Researcher: A phenylalanine, ringed by nanobody side chains, marks this site on a BlaI/MecI/CopY family transcriptional regulator from Eubacteriales.

Target: MLKKTITPIEKKVMMSIWCTDHPMALAELVQTVNNRYGTDWKPQTISTYLAKLVVKKYLRFERAGRVFLYYPEVTQEEFTIHELKDFFEYYDTFNGEDFLNALQESGKLTPEDLAEIKQFLDSSEK

Starting nanobody: QVQLQESGGGLVQPGGSLRLSCAASGTDIGHNLMGWYRQAPGKERELVASILGEEAIIYAESVEGRFTISRDNVKNTLYLQMNSLKPEDTAMYYCRDEVYESWGQGTQVTVSS

Backbone model:
């Protein structure tokens, strides 16, 4: 079970890795993160976050020919589940109304997301 | 500008030990992927060990269990402790900063009776 938290910047690095369909070397990683988030971070800055993510067991690296490639050790699904569990552990009691209000206020729910949530809730009666 | 200076090489008998040092300037090695490479005469330069952060270390199979990579972030210095040295470890040893792709000038290690 993954227990180590990562910072918002580390999440941006991980999101860039999860949303790319291949392992990346540092140079490509720097470009990918900067393009995704509109930043101008330098290779040393990204290397610092990669080192922290390796220590936290989110990433590993391997030599591939003349470059080092970074691989996720935690999938995006595993991370999402972990984040949700931490959220519920932070609150001593679960409040369904507060949870649904937070989801609605997030502004991230599409009509399709709402339909999927409703379908899931309906199926739980079986 | 990144500058890397290796030292600690020399002549040693089989089974002996050496510790190589790589003093760095113009870079903070504590946050960069760093490596030791070696090149024997007539061969390509090969990775010996690499380190990222405090715990992420890779060793070449031929040196695992005998060599130890480490660093001192206060002195900004990378180390390679080489134990149980064999004649096949004879090579010029280079330090590399993988972020800046910078090489040191090398230090010779010769293992001979």
């Amino acid at each position: 079970m993954l227990k180590k938290t990562i910072t918002p910047i580390e999440k941006k690095v991980m999101m860039s890795i999860w949303c790319t369909d291949h392992p990346m070397a540092l140079a490509e990683l720097v470009q990918t993160v900067n393009n995704r988030y509109g930043t101008d971070w330098k290779p040393q800055t990204i290397s610092t976050y990669l080192a922290k993510l390796v220590v936290k067991k989110y990433l590993r690296f391997e030599r591939a020919g003349r470059v080092f490639l970074y691989y996720p050790e935690v999938t995006q699904e595993e991370f999402t589940i972990h984040e949700l569990k931490d959220f519920f552990e932070y609150y001593d009691t679960f409040n369904g109304e507060d949870f649904l209000n937070a989801l609605q206020e997030s502004g991230k729910l599409t009509p399709e997301d709402l339909a999927e949530i409703k379908q899931f809730l309906d199926s739980s009666e079986k | 500008q990144v500058q890397l200076q290796e030292s600690g090489g020399g002549l040693v008998q089989p089974g002996g030990s050496l510790r190589l040092s790589c003093a760095a300037s113009g870079t903070d090695i504590g946050h960069n992927l760093m490596g030791w490479y070696r090149q024997a005469p007539g061969k390509e330069r090969e990775l010996v060990a690499s380190i990222l952060g405090e715990e992420a270390i890779i060793y070449a199979e031929s040196v695992e269990g005998r060599f130890t990579i480490s660093r001192d972030n206060v002195k900004n210095t990378l180390y390679l402790q080489m134990n149980s040295l064999k004649p096949e470890d004879t090579a010029m040893y280079y330090c590399r900063d993988e972020v800046y792709e910078s090489w040191g000038q090398g230090t010779q290690v010769t293992v001979s009776s």

Modeller: That is the target's F68, on a strand surface with F61 and Y70, beside a helix carrying Q44. Numbering is sequential along each chain, not by an antibody scheme. All structures and outcomes here are computed, not measured.

Researcher: What does N32I+L52I do to the nanobody?

Modeller: Predicted binding is sharply reduced. N32 in CDR1 only grazes target Q44 and S47, while L52 in CDR2 rests against target A51, F61 and Y70. The variant has no reliable pose. Isoleucine's earlier branching may fit that hydrophobic patch poorly, but either edit could be responsible.

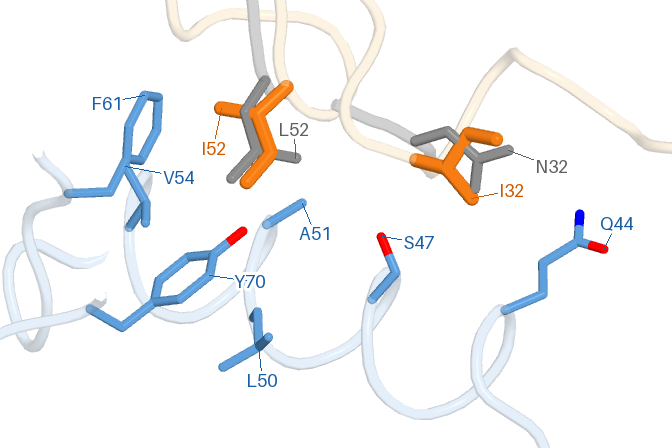
N32I+L52I near target Q44, A51, F61 and Y70, with old side chains gray, new ones orange and target residues blue. Here and below, any dashes link polar atoms that lie close in one sampled model; a bond that most other predictions lack is treated as absent in the text.

Researcher: And L33P+I58N+E98Q?

Modeller: It badly underperforms in silico, with no dependable placement. Originally, binder L33 lies against target F61 and F68, I58 against F61 and E62, and E98 against F68. Proline could distort CDR1 and asparagine sacrifices hydrophobic surface, though the effects aren't separable.

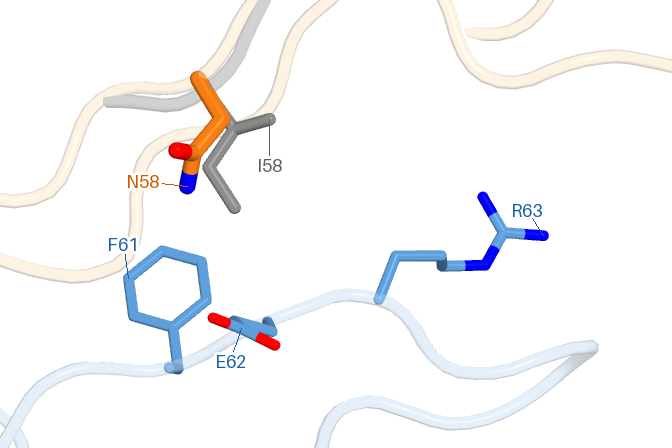
I58N, overlaid on the earlier pose, beside target F61, E62 and R63.

Researcher: What about H31D+V99E?

Modeller: By the model, it is far less likely to bind. Binder H31 touches target T48 and makes a backbone hydrogen bond with S47, while V99 in CDR3 meets target L26 and P43. The new contacts are uncertain, but placing a charge against those two nonpolar residues is plausibly costly.

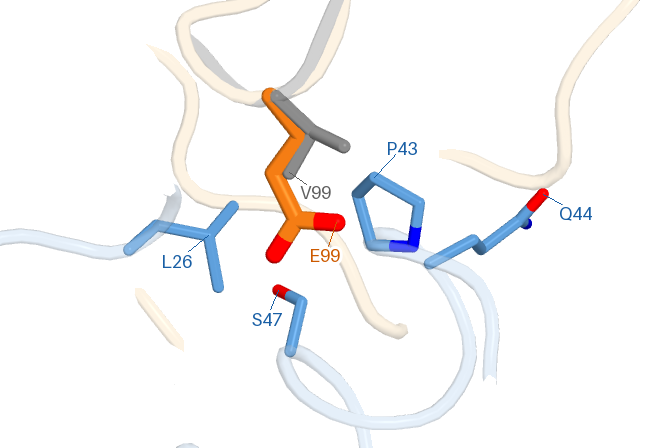
V99E, overlaid on the earlier pose, near target L26, P43 and Q44.

Researcher: How does I58L fare?

Modeller: Predicted binding is essentially unchanged, so the start remains the current lead. Leucine keeps the contact with target F61 and drops the one with E62, suggesting that this CDR2 position accepts a similar hydrophobic shape.

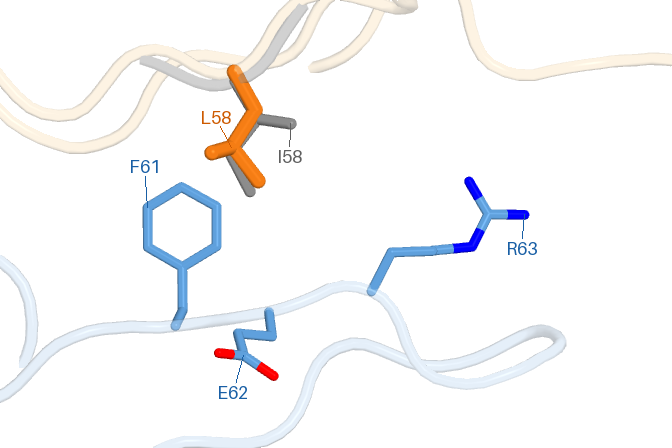
I58L beside target F61, E62 and R63.

Researcher: And L33V+L52S+E98Q?

Modeller: This is predicted to weaken binding, and no clear pose emerges. The original residues together cover target A51, F61, F68 and Y70. Shortening both leucines probably leaves those rings less covered, although E98Q may contribute.

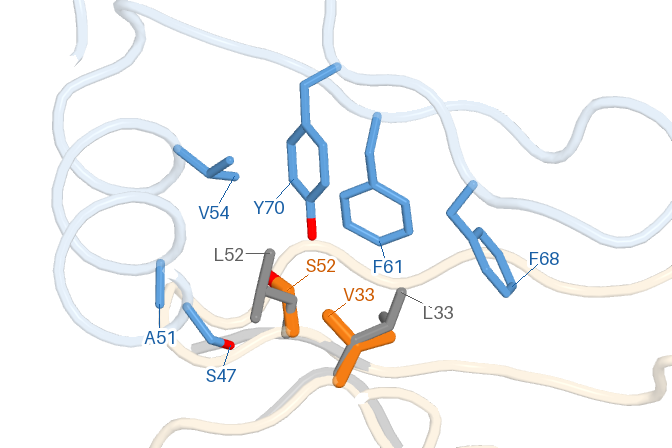
L33V+L52S, overlaid on the earlier pose, near target F61, F68 and Y70.

Researcher: What happens with S50T+G53S+I58Y?

Modeller: It underperforms in silico. In the current lead's CDR2, S50 meets target F68, G53 skims A51, and I58 meets F61 and E62. Every replacement is larger, so crowding is possible, but there is no trustworthy pose to confirm it.

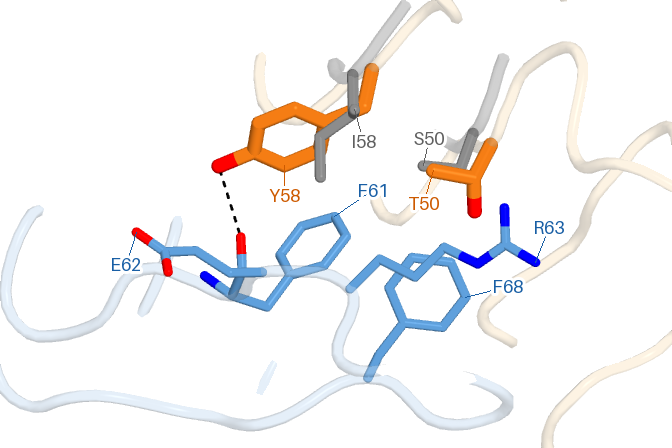
S50T+I58Y near target F61, E62, R63 and F68.

Researcher: What does A56G do?

Modeller: Predicted binding is improved, and this becomes the current lead. The CDR2 alanine sits against target F61, whereas glycine only brushes V54 and F61. The contacts don't explain the gain; glycine's backbone freedom may let the loop settle more comfortably.

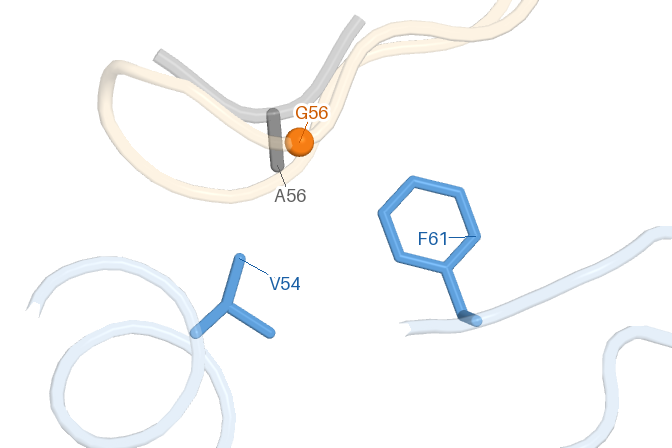
A56G beside target V54 and F61.

Researcher: And E55K on top of that?

Modeller: The variant is less likely to bind, by the model. E55 in CDR2 forms a salt bridge with target K57, while lysine finds no lasting partner. Bringing two positive charges near each other is a likely cost.

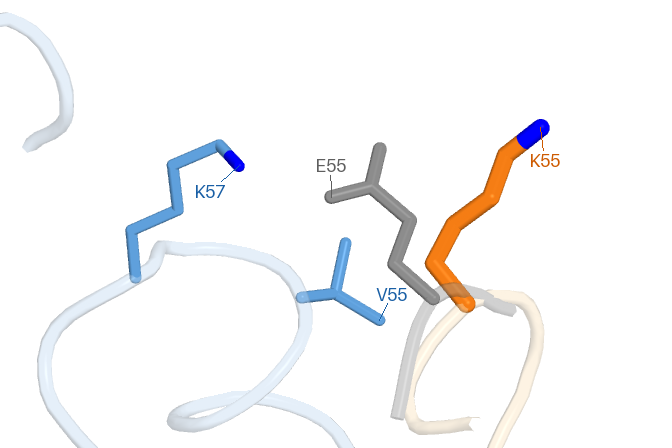
E55K near target V55 and K57.

Researcher: How about L33A+S50G+G53A?

Modeller: Predicted binding falls steeply, leaving the pose unresolved. Binder L33 and S50 both contact target F68, and L33 also reaches F61, so trimming them may leave a hollow. Alanine also adds bulk where G53 skims target A51 and V55.

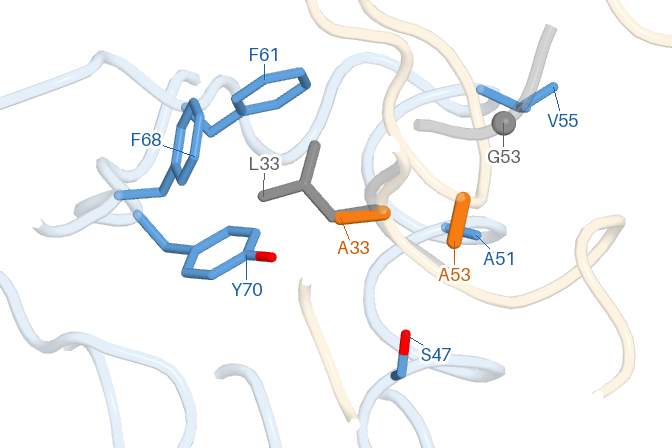
L33A+G53A, overlaid on the earlier pose, near target A51, V55, F61 and F68.

Researcher: What comes of D28S+H31F?

Modeller: It outperforms the current lead in silico, and both CDR1 edits are kept. D28 hardly reaches target Q44, but S28 makes a backbone hydrogen bond with it. F31 keeps histidine's contact with target T48, though the bond to S47 disappears, as does binder E55's salt bridge. Shedding a charge or adding a more hydrophobic ring may suit this helix; neither is isolated.

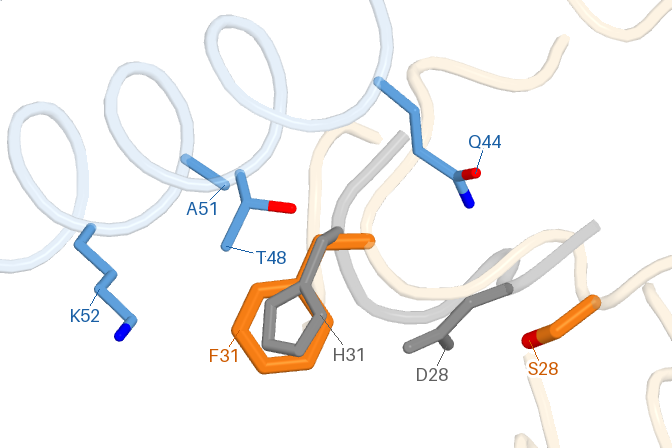
D28S+H31F near target Q44, T48, A51 and K52.

Researcher: And N32Y+G53P+Y100L?

Modeller: That is predicted to weaken binding greatly, with no convincing pose. In the current lead, binder N32 and Y100 both press against target Q44 and hydrogen-bond to it, while G53 grazes A51. Leucine's side chain cannot make such a bond, tyrosine at 32 may be too large, and proline could strain CDR2.

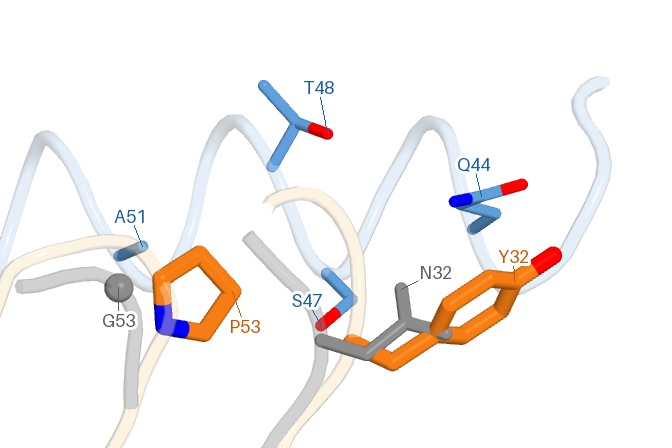
N32Y+G53P, overlaid on the earlier pose, near target Q44, S47 and A51.

Researcher: What about F31T+Y100N?

Modeller: Predicted binding is much reduced. T31 still touches target T48 and adds hydrogen bonds to Q44 and S47, and binder E55's salt bridge returns. But N100 scarcely reaches Q44, binder S28 loses its bond there, and N32 and L52 lose packing against target Q44 and V54 respectively. The new polar contacts apparently cannot make up for removing the two aromatic rings.

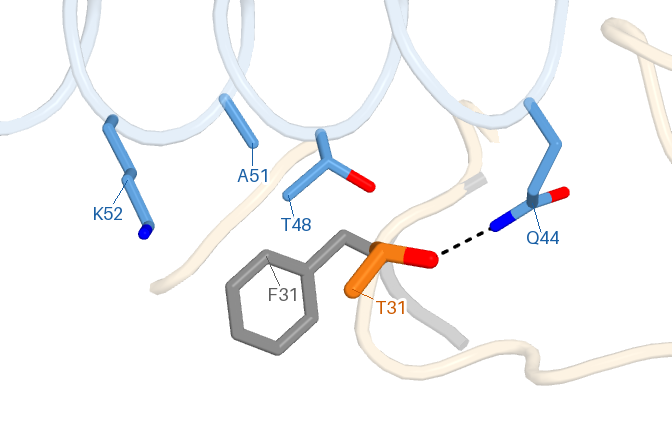
F31T beside target Q44, T48, A51 and K52.

Researcher: How does E98D do?

Modeller: It performs about equally in silico and isn't kept. The shorter CDR3 acid retreats to the edge of target F68, and binder L52 loses its contact with target V54. Close packing from position 98 seems dispensable.

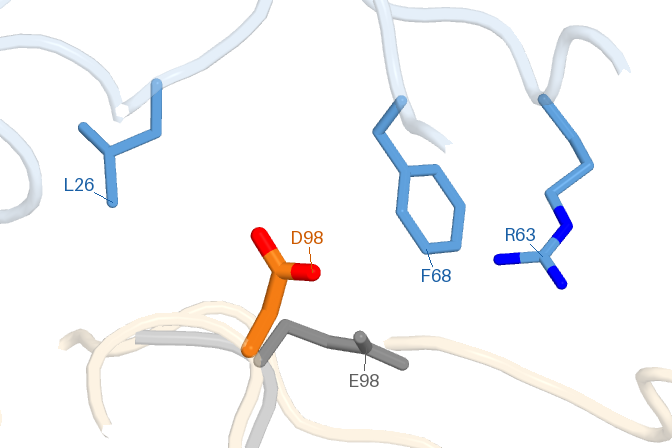
E98D near target L26, R63 and F68.

Researcher: And G30Q?

Modeller: Predicted binding is about the same, so the current lead stands. G30 in CDR1 brushes target Q44, while glutamine has no stable contact. Elsewhere, binder T27, F31 and E55 gain bonds to target Q44, S47 and K57 respectively, while N32 and L52 lose packing against Q44 and V54. These shifts may cancel out.

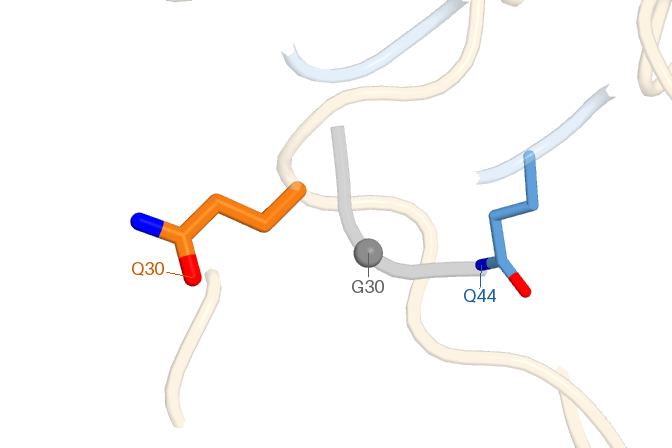
G30Q near target Q44.

Researcher: What does G30E+I58L+E98D give?

Modeller: It is predicted to strengthen binding, and all three edits are kept. E30 gives up glycine's light touch on target Q44, L58 retains contact with F61 and E62, and D98 only skims L26 and F68. The shifts elsewhere match those with G30Q, so the contacts don't explain the gain. I58L and E98D were each neutral in earlier rounds, but G30E never appears alone, so the benefit may need the combination.

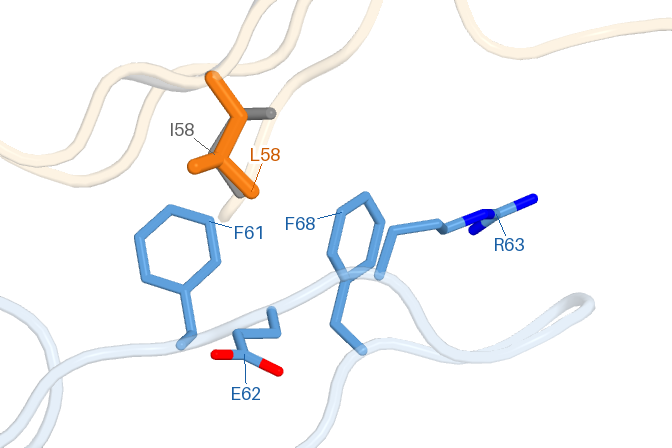
I58L near target F61, E62, R63 and F68.

Researcher: And S50G+D98S?

Modeller: The model makes it far less likely to bind and cannot place it reliably. Glycine removes the side chain lying against target F68, and serine removes an acid at the fringe of target L26 and F68. Either lost packing or lost charge could matter.

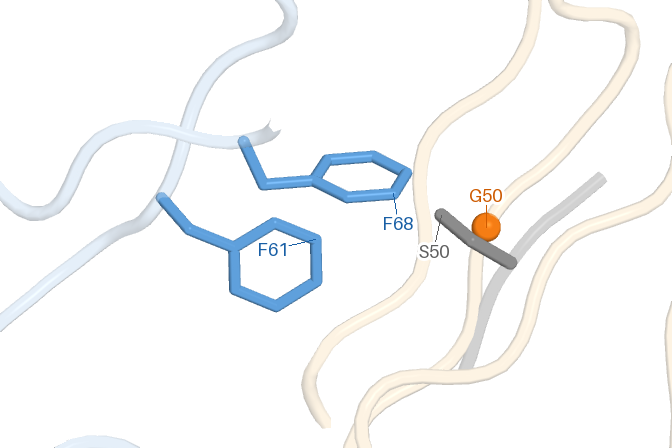
S50G beside target F61 and F68.

Researcher: Which design is best overall?

Modeller: The one carrying D28S+G30E+H31F+A56G+I58L+E98D. Its predicted binding is greatly improved over the start, with moderate confidence in the modelled interface.

Final nanobody: QVQLQESGGGLVQPGGSLRLSCAASGTSIEFNLMGWYRQAPGKERELVASILGEEGILYAESVEGRFTISRDNVKNTLYLQMNSLKPEDTAMYYCRDDVYESWGQGTQVTVSS

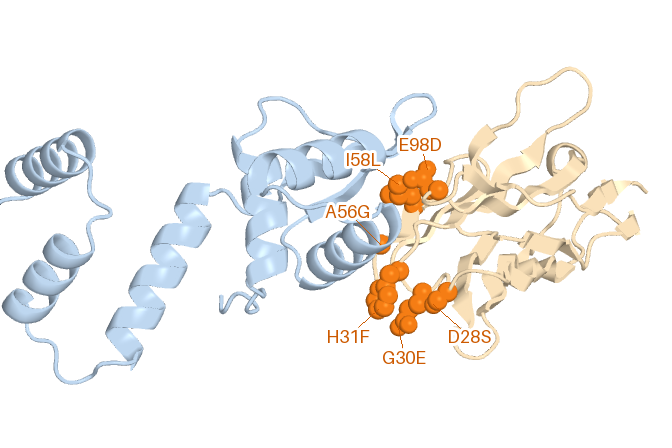
The final complex, with the target pale blue, the binder pale orange and side chains that differ from the start as orange spheres.

Researcher: So what does this target want from a binder?

Modeller: The predictions favor hydrophobic cover for target F61, F68 and Y70, supplied by binder L33, L52 and leucine or isoleucine at 58, with a small serine at 50. The binder's framework Y37 and L47 meet target R63, though neither is varied.

Along the helix, they favor hydrogen bonds to target Q44 from binder T27, S28, N32 and Y100, aromatic rings at binder positions 31 and 100, and nonpolar V99 against target L26 and P43. They also favor glycine at binder 56 and an acid at 55, facing target K57.

They disfavor lysine at 55 and, on the less certain evidence of combined edits, shrinking the residues over the target's aromatic patch, putting proline at 33, replacing G53 or charging position 99. Extra hydrogen bonds alone do not ensure better predicted binding.